# Designing a minibinder for an SgcJ/EcaC family oxidoreductase

The starting design is a 65-residue minibinder that rests its N-terminus and first helix against an SgcJ/EcaC family oxidoreductase from a Saprospiraceae bacterium, with further contacts from its third helix. All structures and binding effects here come from computation, not measurement.

Target: MKNFLFSILTLSFFALSAHQMQAQTTAADEQALRDVYADIWKQYINADAAKLCDHYTEDATSVAWNGKVVQGKANLLALTEEMMKTDKPDPATHKYEVQSVRTISKDVAIAIVGLQGTSQMGDQVIHWKGINSVTFVRQGKDWKVALEVSTPIMEGMGN

Starting binder: MPWNSFVRFLALEQLSKKIAKKGGSVRVRLESGEILDAIKSFQNPEAKGSLMIDIDDVTEIIVEE

The two are predicted to dock like this:
């Protein structure tokens, strides 16, 4: 009886451990990644292009909704500064949701982020949604964005 | 992440649909000086490249109701 209980516990431990090793992102890494994106969003809402872009690697790549590629943090900063002169997100209607985040190695992580907002364009009200696919790399103690791909959600197309 | 141009693209589409229902026209001038028919562009699902509006190049929107 004692040996039978020990064998069952041992088998359960190995199965659980193998499963966790294959699927596990540490709670610390998950929270750190969520905190980085939360600050990216904060700086976006605050129109602070410099603090937003501080979260990006020097060689980061951004692929816009229309397939245009921005290569390098300096170019991304210039584009973000230009965008923020004309388009300020309304905190009441613009929101994000980290739909998933996980490490794929000790130094690489992937997040899928849902985005939406409502913008006034003259007398038009535009509701938009999109997905940012974000690849993070660890640089020292920090997670930085190396790749960001923006995919629009094209609801209502074809009316 | 330049979502502002996506918003402008959606706004042009919405305007084009509204004006098309009234029998009007919507045209755009590009940075090259070329003028494109926005209503025709949004109504053509088979358009590739040559008829697709690059919203980042639009310098003027010309509406005739």
């Amino acid at each position: 009886m004692k040996n039978f209980l020990f064998s069952i516990l041992t088998l359960s431990f190995f199965a659980l451990s193998a499963h966790q090793m294959q699927a596990q992102t540490t709670a610390a890494d998950e929270q750190a990644l969520r905190d980085v994106y939360a600050d990216i969003w904060k700086q976006y809402i605050n129109a602070d292009a410099a603090k937003l872009c501080d979260h990006y690697t020097e060689d980061a790549t951004s692929v816009a909704w229309n397939g245009k590629v921005v290569q390098g943090k300096a170019n991304l900063l210039a584009l973000t500064e230009e965008m923020m002169k004309t388009d300020k997100p309304d905190p009441a209607t613009h929101k994000y949701e980290v739909q998933s985040v996980r490490t794929i190695s000790k130094d690489v992580a992937i997040a899928i982020v849902g985005l939406q907002g409502t913008s006034q364009m003259g007398d038009q009200v535009i509701h938009w949604k999109g997905i940012n696919s974000v690849t993070f790399v660890r640089q020292g103690k920090d997670w930085k964005v190396a790749l960001e791909v923006s995919t629009p959600i094209m609801e209502g197309m074809g009316n | 992440m330049p979502w502002n141009s996506f918003v402008r693209f959606l706004a042009l589409e919405q305007l084009s649909k509204k004006i098309a229902k009234k029998g009007g026209s919507v045209r755009v001038r590009l940075e090259s000086g070329e003028i494109l028919d926005a209503i025709k562009s949004f109504q053509n699902p088979e358009a590739k490249g040559s008829l697709m509006i690059d919203i980042d190049d639009v310098t003027e929107i010309i509406v005739e109701e």

Each trial modifies the baseline, the best design so far, and only improvements are carried forward. Replaced residues belong to the binder, and the partners they touch belong to the target.

## Trial 1

Q: Pro2, in the N-terminal loop, touches target Ala64 and Leu79. Is predicted binding lower or higher after Pro2 to Phe?

A: Higher, and this becomes the baseline. Phe2 meets Leu76, Leu79 and Thr80, probably covering this largely nonpolar face of a target helix better than proline can.

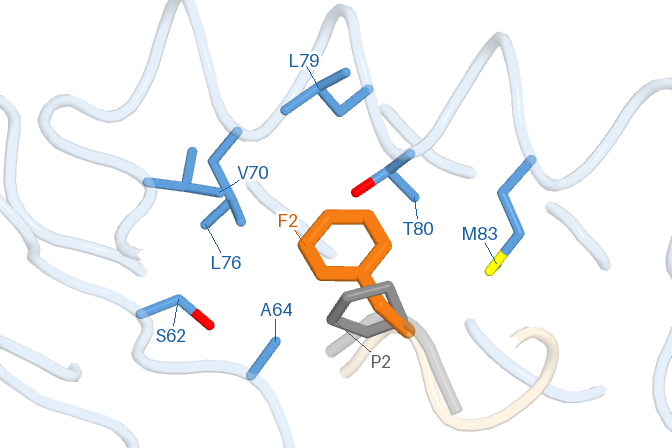
Pro2 to Phe (old side chain gray, new orange), with target residues including Leu76, Leu79 and Thr80 in blue. These views use one predicted model apiece and draw its polar contacts as dashes; only those that persist from model to model count as bonds in the text.

## Trial 2

Q: Phe2 lies against that helix, while Glu13 grazes Met157 and Ile55 grazes Trp65. What is the effect of Phe2 to Leu, Glu13 to Arg and Ile55 to Val?

A: Favourable: predicted binding improves, and all three are kept. Leu2 adds Met83, Arg13 brushes Met154, and Val55 has no lasting contact. No single replacement can take the credit.

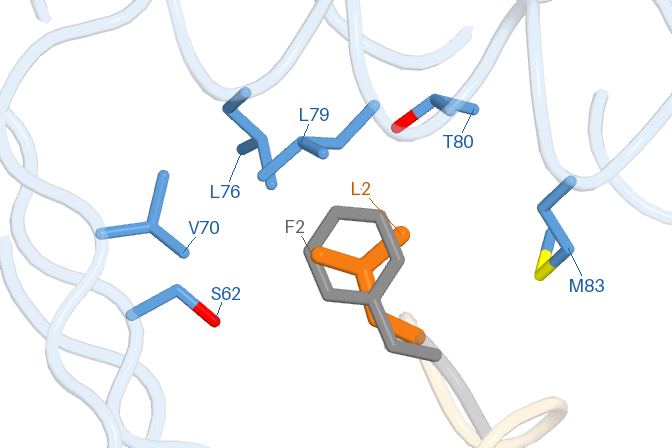
Phe2 to Leu beside target Leu76, Leu79 and Met83.

## Trial 3

Q: Leu2 reaches Met83, Val7 touches Met121, Ile126 and Trp128, and Ser16 has no regular partner. Do Leu2 to Phe, Val7 to Ile and Ser16 to Ala favour binding or disfavour it?

A: They are predicted to disfavour it. Phe2 loses Met83, Ile7 adds Ser119, and binder Met1 changes partners. The contacts offer no clear cause.

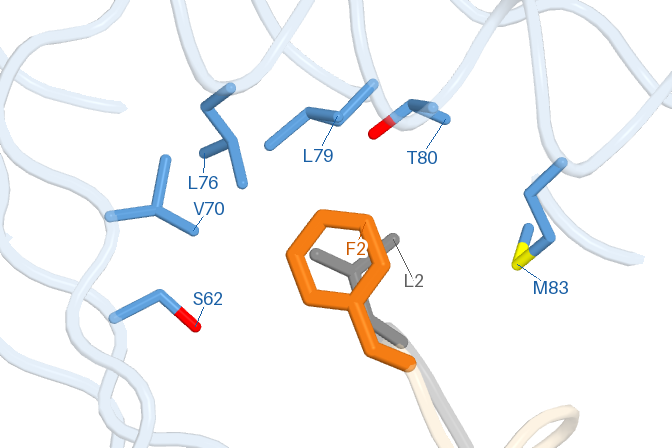
Leu2 to Phe beside target Leu79, Thr80 and Met83.

## Trial 4

Q: Trp3 lies on the target's strands and hydrogen-bonds to Asn132, Phe6 touches Trp65, Trp128, Pro152 and Met154, and Lys17 bonds to Asn159's backbone. Will Trp3 to Phe, Phe6 to Leu and Lys17 to Glu make binding worse?

A: Yes, the prediction is worse. Both hydrogen bonds vanish, and Leu6 loses Trp128 and Met154. Phenylalanine lacks tryptophan's ring NH, and the smaller side chains probably fill the site less well.

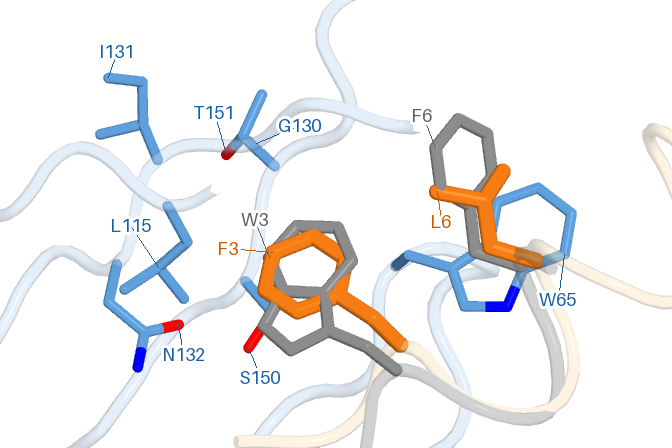
Trp3 to Phe and Phe6 to Leu near target Trp65, Leu115 and Asn132.

## Trial 5

Q: Leu2 touches the target helix, Arg8 engages Thr86, Asp87 and Met121, Arg13 grazes Met154, and Ile53 has no regular partner. Is binding lower or higher after Leu2 to Phe, Arg8 to Thr, Arg13 to Glu and Ile53 to Arg?

A: Higher in the model, and all four enter the baseline. Phe2 loses Met83, Thr8 keeps only Met121, Glu13 sits free, and Arg53 grazes Asn66. Binder Met1 gains a backbone hydrogen bond to Ser150 and binder Trp3 reaches Trp65, which may offset the losses.

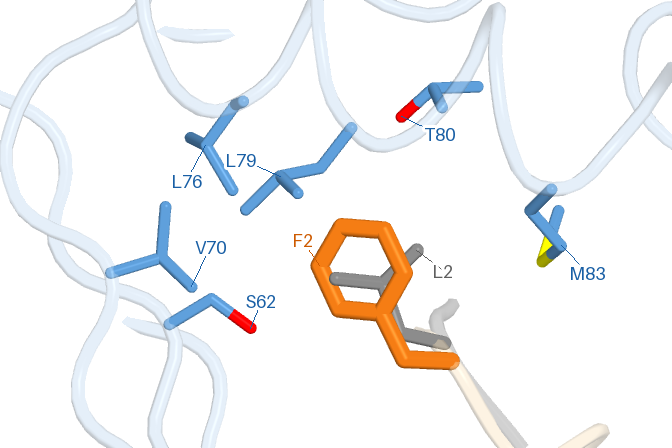
Leu2 to Phe among target Leu76, Leu79 and Thr80.

## Trial 6

Q: Phe2 touches the target helix, Val7 meets Ser119, Ile126 and Trp128, and Met52 and Asp56 hydrogen-bond to Asn66. What is the effect of Phe2 to Asn, Val7 to Ile, Met52 to Gln and Asp56 to Trp?

A: Very unfavourable: predicted binding suffers greatly. Asn2 leaves the helix for Ser62 and Ala64, while Trp56 trades its hydrogen bond for packing on Ala64, Lys68 and Leu79. Ile7 and Gln52 keep the old partners. Losing the nonpolar ring at position 2 plausibly contributes.

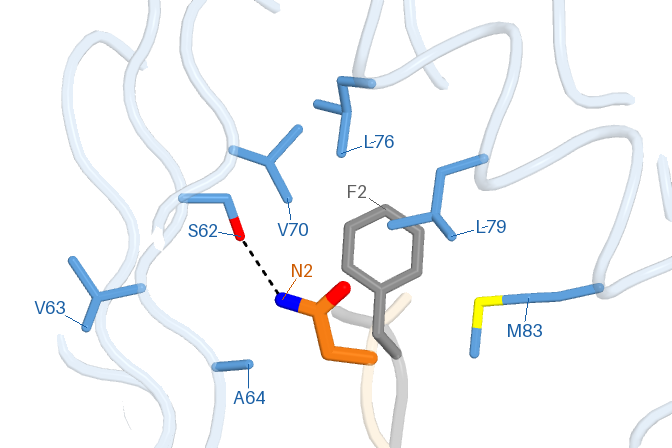
Phe2 to Asn near target Ser62, Ala64 and Leu79.

## Trial 7

Q: Val7 and Gln14 touch Ile126, Gln14 also hydrogen-bonds to Gln124 and Val125's backbone, and Met52 rests on Trp65. Do Val7 to Leu, Gln14 to Lys and Met52 to Ile favour binding or disfavour it?

A: They disfavour it, as modelled. Leu7 and Ile52 retain the old partners, while Lys14 loses Ile126 and the Gln124 bond. Either those losses or altered side-chain shapes could be responsible.

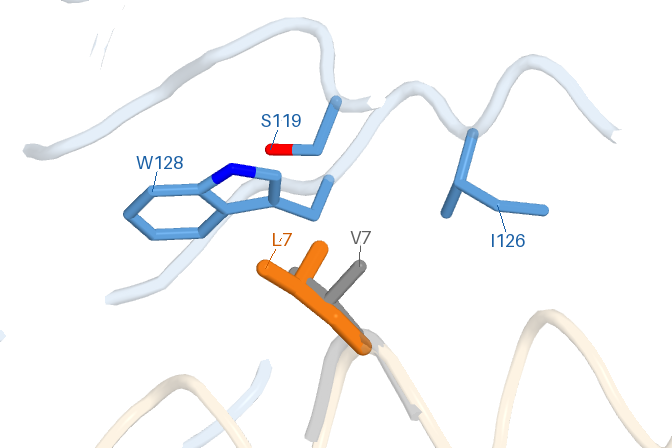
Val7 to Leu against target Ser119, Ile126 and Trp128.

## Trial 8

Q: Arg53, in the third helix, only grazes Asn66. Is the Arg53 to Leu variant going to bind worse?

A: Yes, far worse by prediction. Leu53 finds no stable partner, and binder Met52 loses Trp65 and Asn66, although binder Asp54 and Asp56 gain salt bridges to Lys68. The effect may be indirect, through how this helix sits.

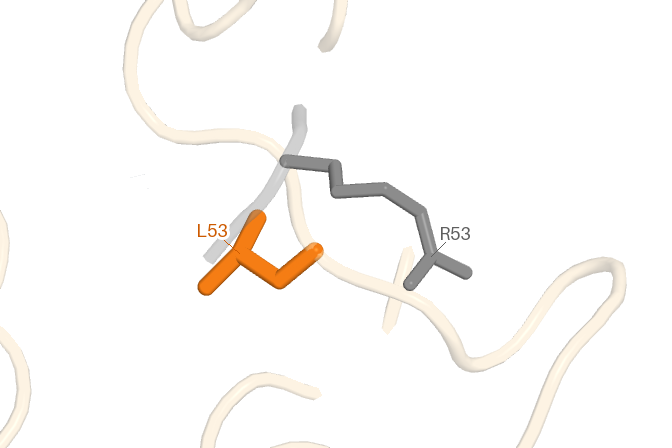
Arg53 to Leu, with the old binder overlaid on the new pose and no target residue near enough to draw.

## Trial 9

Q: Gln14, in the first helix, contacts Gln124, Val125 and Ile126. Is binding lower or higher after Gln14 to Arg?

A: Neither; predicted binding is essentially the same, so the baseline stays. Arg14 keeps only the hydrogen bond to Val125's backbone, suggesting that glutamine's other contacts are dispensable here.

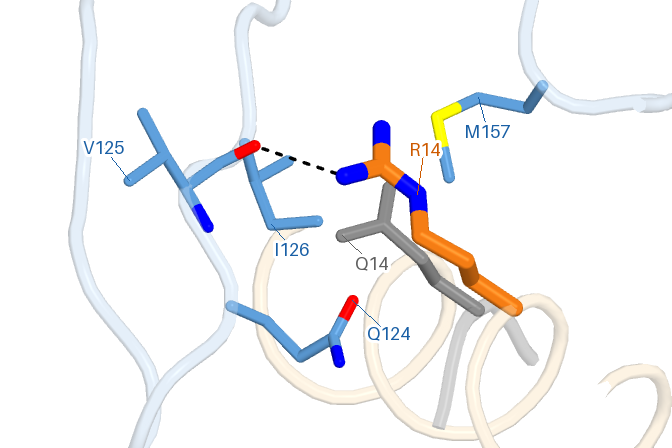
Gln14 to Arg beside target Gln124, Val125 and Ile126.

## Trial 10

Q: Phe9 touches Trp65, Lys18 forms a salt bridge with Asp123, and Asp56 bonds to Asn66. What is the effect of Phe9 to Trp, Lys18 to Arg and Asp56 to Ser?

A: Neutral: computed binding is about the same. Trp9 and Arg18 keep those contacts, probably because aromatic character and positive charge survive. Ser56 hydrogen-bonds to Lys68 instead.

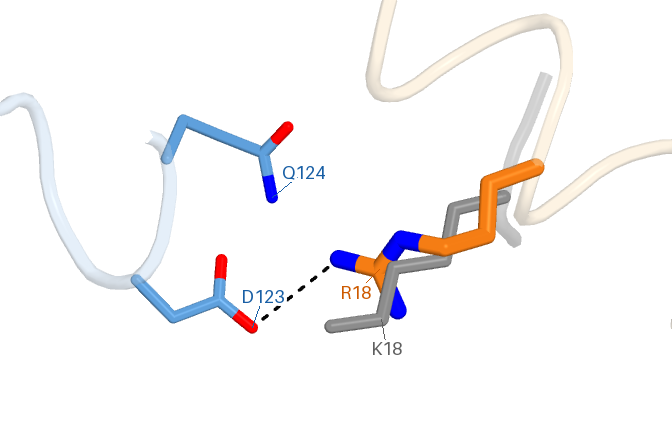
Lys18 to Arg near target Asp123 and Gln124.

## Trial 11

Q: Phe2 touches the target helix, Phe6 meets Trp65 and Trp128, and Gln14 bonds to Val125. Do Phe2 to Leu, Phe6 to His and Gln14 to Leu favour binding or disfavour it?

A: They strongly disfavour predicted binding, and the binder cannot be placed reliably. Leucine is tolerated at position 2 in trial 2, so suspicion falls on the more polar ring at 6 and the loss of hydrogen-bonding ability at 14.

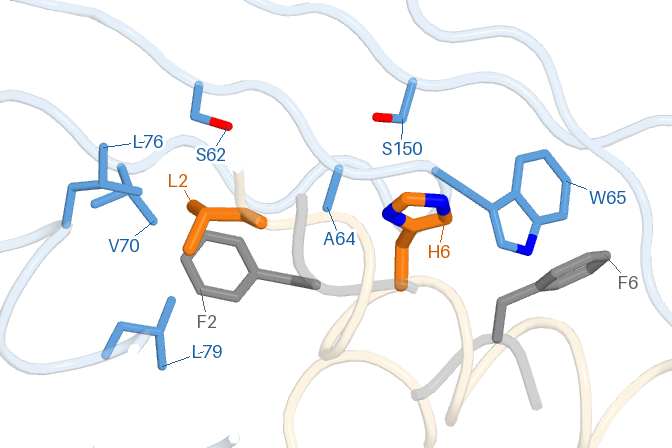
Phe2 to Leu and Phe6 to His with target Trp65, Leu76 and Leu79.

## Trial 12

Q: Phe2 touches Leu76, Val7 touches Trp128, and Arg53 grazes Asn66. Will Phe2 to Pro, Val7 to Pro and Arg53 to Ile make binding worse?

A: Yes, far worse in the model, with no trustworthy placement. Two replacements restore starting residues, and Pro7, lacking a backbone NH, probably disrupts the first helix.

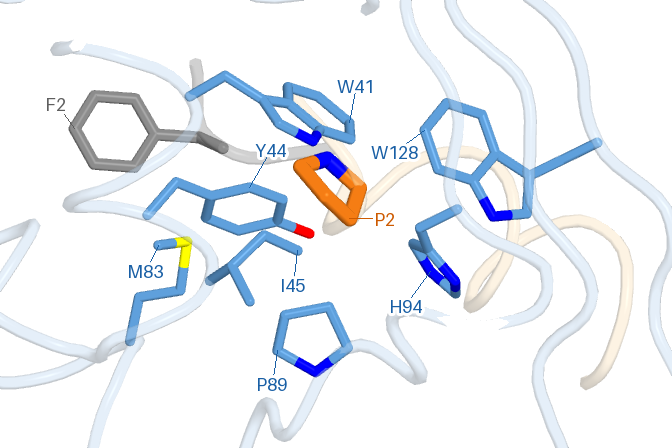
Phe2 to Pro, overlaid on the baseline pose, with target Trp41, Tyr44 and Met83.

## Trial 13

Q: Phe2 covers Leu76, Leu79 and Thr80, Asn4 touches Met83 and Asp87, and Gln14 bonds to Val125. Is binding lower or higher after Phe2 to Asp, Asn4 to Arg and Gln14 to Arg?

A: Lower, as predicted. Asp2 touches only Met83, Arg4 adds a hydrogen bond to Thr86, and Arg14 keeps Val125. Since Arg14 alone is neutral, a charge beside the nonpolar patch is a likely cause.

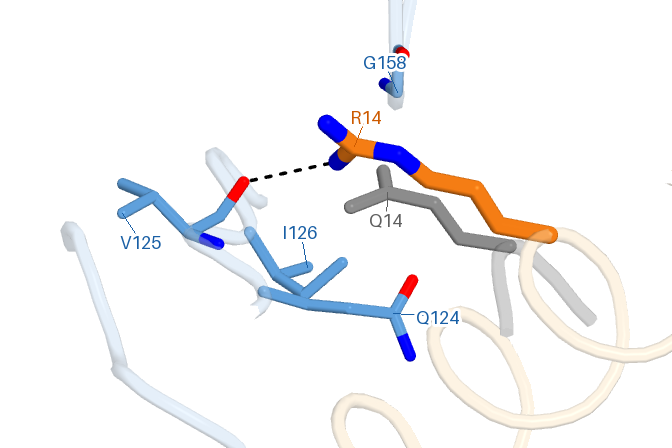
Gln14 to Arg alongside target Gln124, Val125 and Ile126.

## Trial 14

Q: Phe6 and Val55 touch Trp65, Ala11 sits against Met121 and Ile126, and Gln14 bonds to Gln124 and Val125. What is the effect of Phe6 to Tyr, Ala11 to Gly, Gln14 to Asn and Val55 to Phe?

A: Very unfavourable: expected binding falls sharply. Tyr6 keeps the old partners, but Gly11 and Asn14 only skim the target and Phe55 loses Trp65. Glycine may loosen the helix, and asparagine seems too short to keep glutamine's bonds.

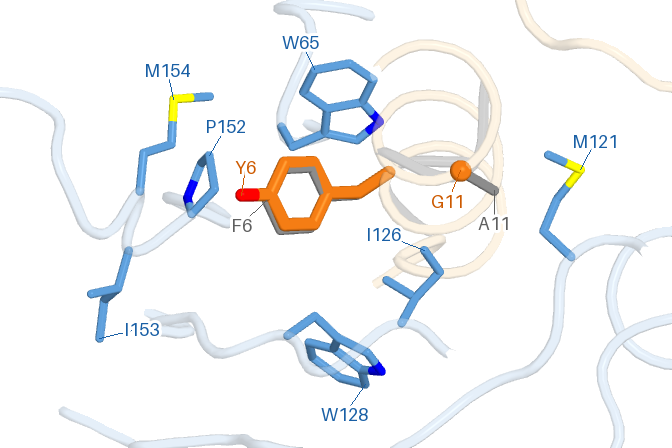
Phe6 to Tyr and Ala11 to Gly near target Trp65, Met121 and Ile126.

## Trial 15

Q: Thr8, in the first helix, rests on Met121. Does Thr8 to Ser favour binding or disfavour it?

A: It disfavours modelled binding. Ser8 hardly reaches Met121, suggesting that threonine's methyl group supplies useful packing. Some third-helix contacts also disappear.

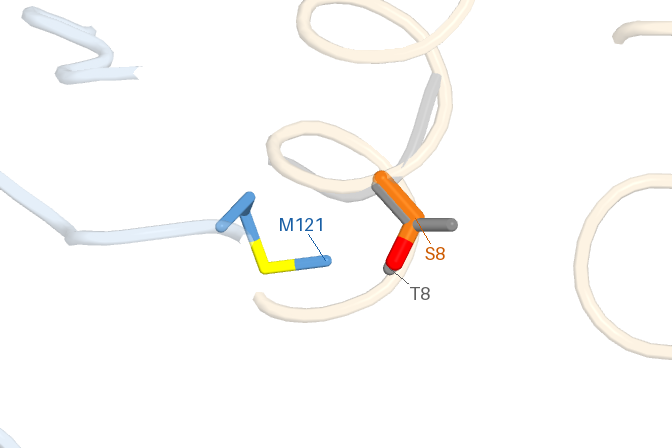
Thr8 to Ser beside target Met121.

## Trial 16

Q: Phe6 touches Trp65 and Trp128, Ala11 and Ile61 meet Met121, and Leu15 meets Gln124. Will Phe6 to Trp, Ala11 to Arg, Leu15 to Arg and Ile61 to Leu make binding worse?

A: Yes, far worse by computation, leaving the pose too uncertain to read contacts. Extra bulk at positions 6 and 11 may crowd the interface.

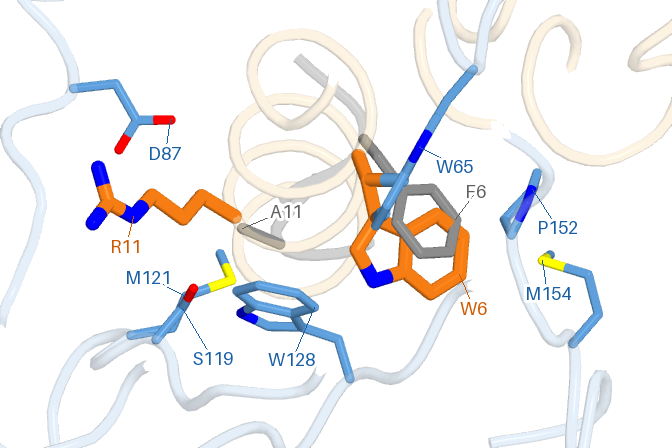
Phe6 to Trp and Ala11 to Arg with target Trp65, Met121 and Trp128.

## Trial 17

Q: Phe2 touches the target helix, Ser5 hydrogen-bonds to Trp65, and Leu10 meets Ile126. Is binding lower or higher after Phe2 to Tyr, Ser5 to Ala and Leu10 to Ile?

A: Much lower in the prediction. Tyr2 adds hydrogen bonds to Thr80 and Leu76's backbone, Ile10 adds Met157, and Ala5 touches Trp65 without bonding. Losing serine's bond or burying tyrosine's hydroxyl may outweigh the gains.

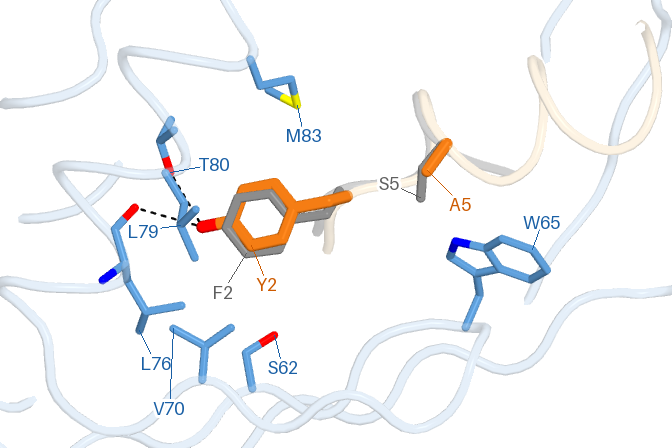
Phe2 to Tyr and Ser5 to Ala near target Trp65, Leu76 and Thr80.

## Trial 18

Q: Trp3 spans the strands around Asn132, Leu15 touches Gln124, and Asp56 bonds to Asn66. What is the effect of Trp3 to Thr, Leu15 to Tyr and Asp56 to Thr?

A: Very unfavourable: predicted binding drops steeply and the binder shifts. Thr3 only bonds to Trp65, Tyr15 gains bonds to Asp123, and Thr56 skims Asn66 and Lys68. Removing the large indole ring probably costs an anchor.

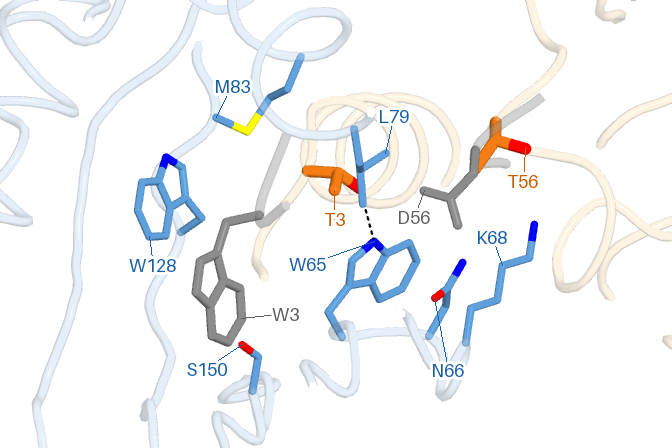
Trp3 to Thr and Asp56 to Thr near target Trp65, Asn66 and Lys68.

## Trial 19

Q: Phe6 touches Trp65, Trp128, Pro152 and Met154. Does Phe6 to Tyr favour binding or disfavour it?

A: Neither, the prediction suggests, so Phe6 stays. Tyr6 keeps all but Met154, presumably because its ring packs similarly. This points to the other replacements in trial 14.

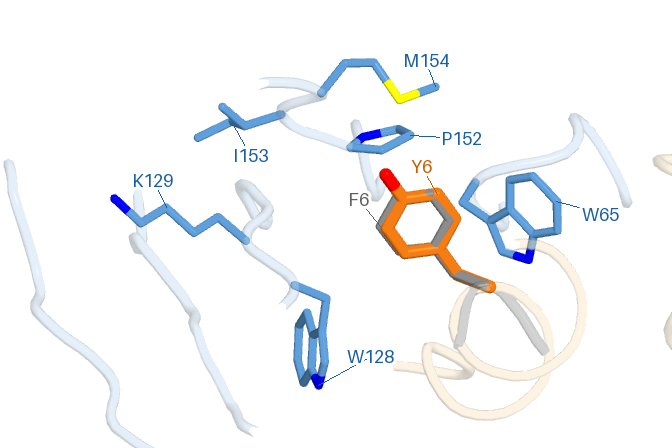
Phe6 to Tyr among target Trp65, Trp128 and Pro152.

## What this target wants from a binder

The best design comes from trial 5 and is predicted to bind far better than the start, with a confidently modelled interface. It carries Pro2 to Phe, Arg8 to Thr, Ile53 to Arg and Ile55 to Val.

Final binder: MFWNSFVTFLALEQLSKKIAKKGGSVRVRLESGEILDAIKSFQNPEAKGSLMRDVDDVTEIIVEE

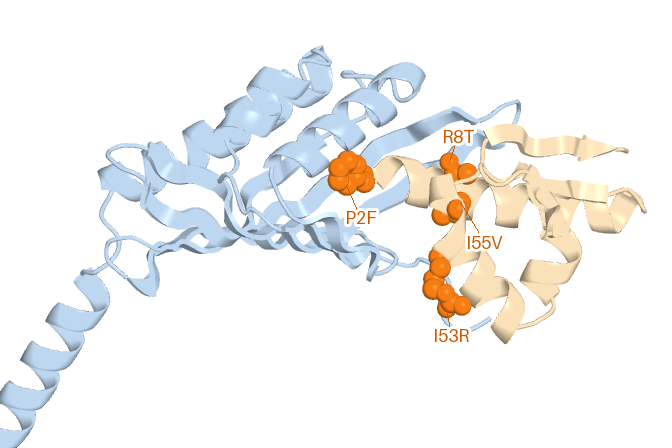
The final complex, with the target pale blue, the binder pale orange and side chains that differ from the start as orange spheres.

The predictions favour an interface carried by the binder's N-terminus and first helix: Phe or Leu at 2 against the target's leucines, Trp at 3 across its strands, and Phe or Tyr at 6 beside its tryptophans. Single replacements favour Thr over Ser at 8 and Arg over Leu at 53. Position 14 accepts Gln or Arg, both able to reach the target's backbone.

On the less certain evidence of combined replacements, the predictions favour keeping binder Ser5, Val7 and Ala11, and avoiding polar side chains at 2, smaller ones at 3, and proline or glycine in the first helix.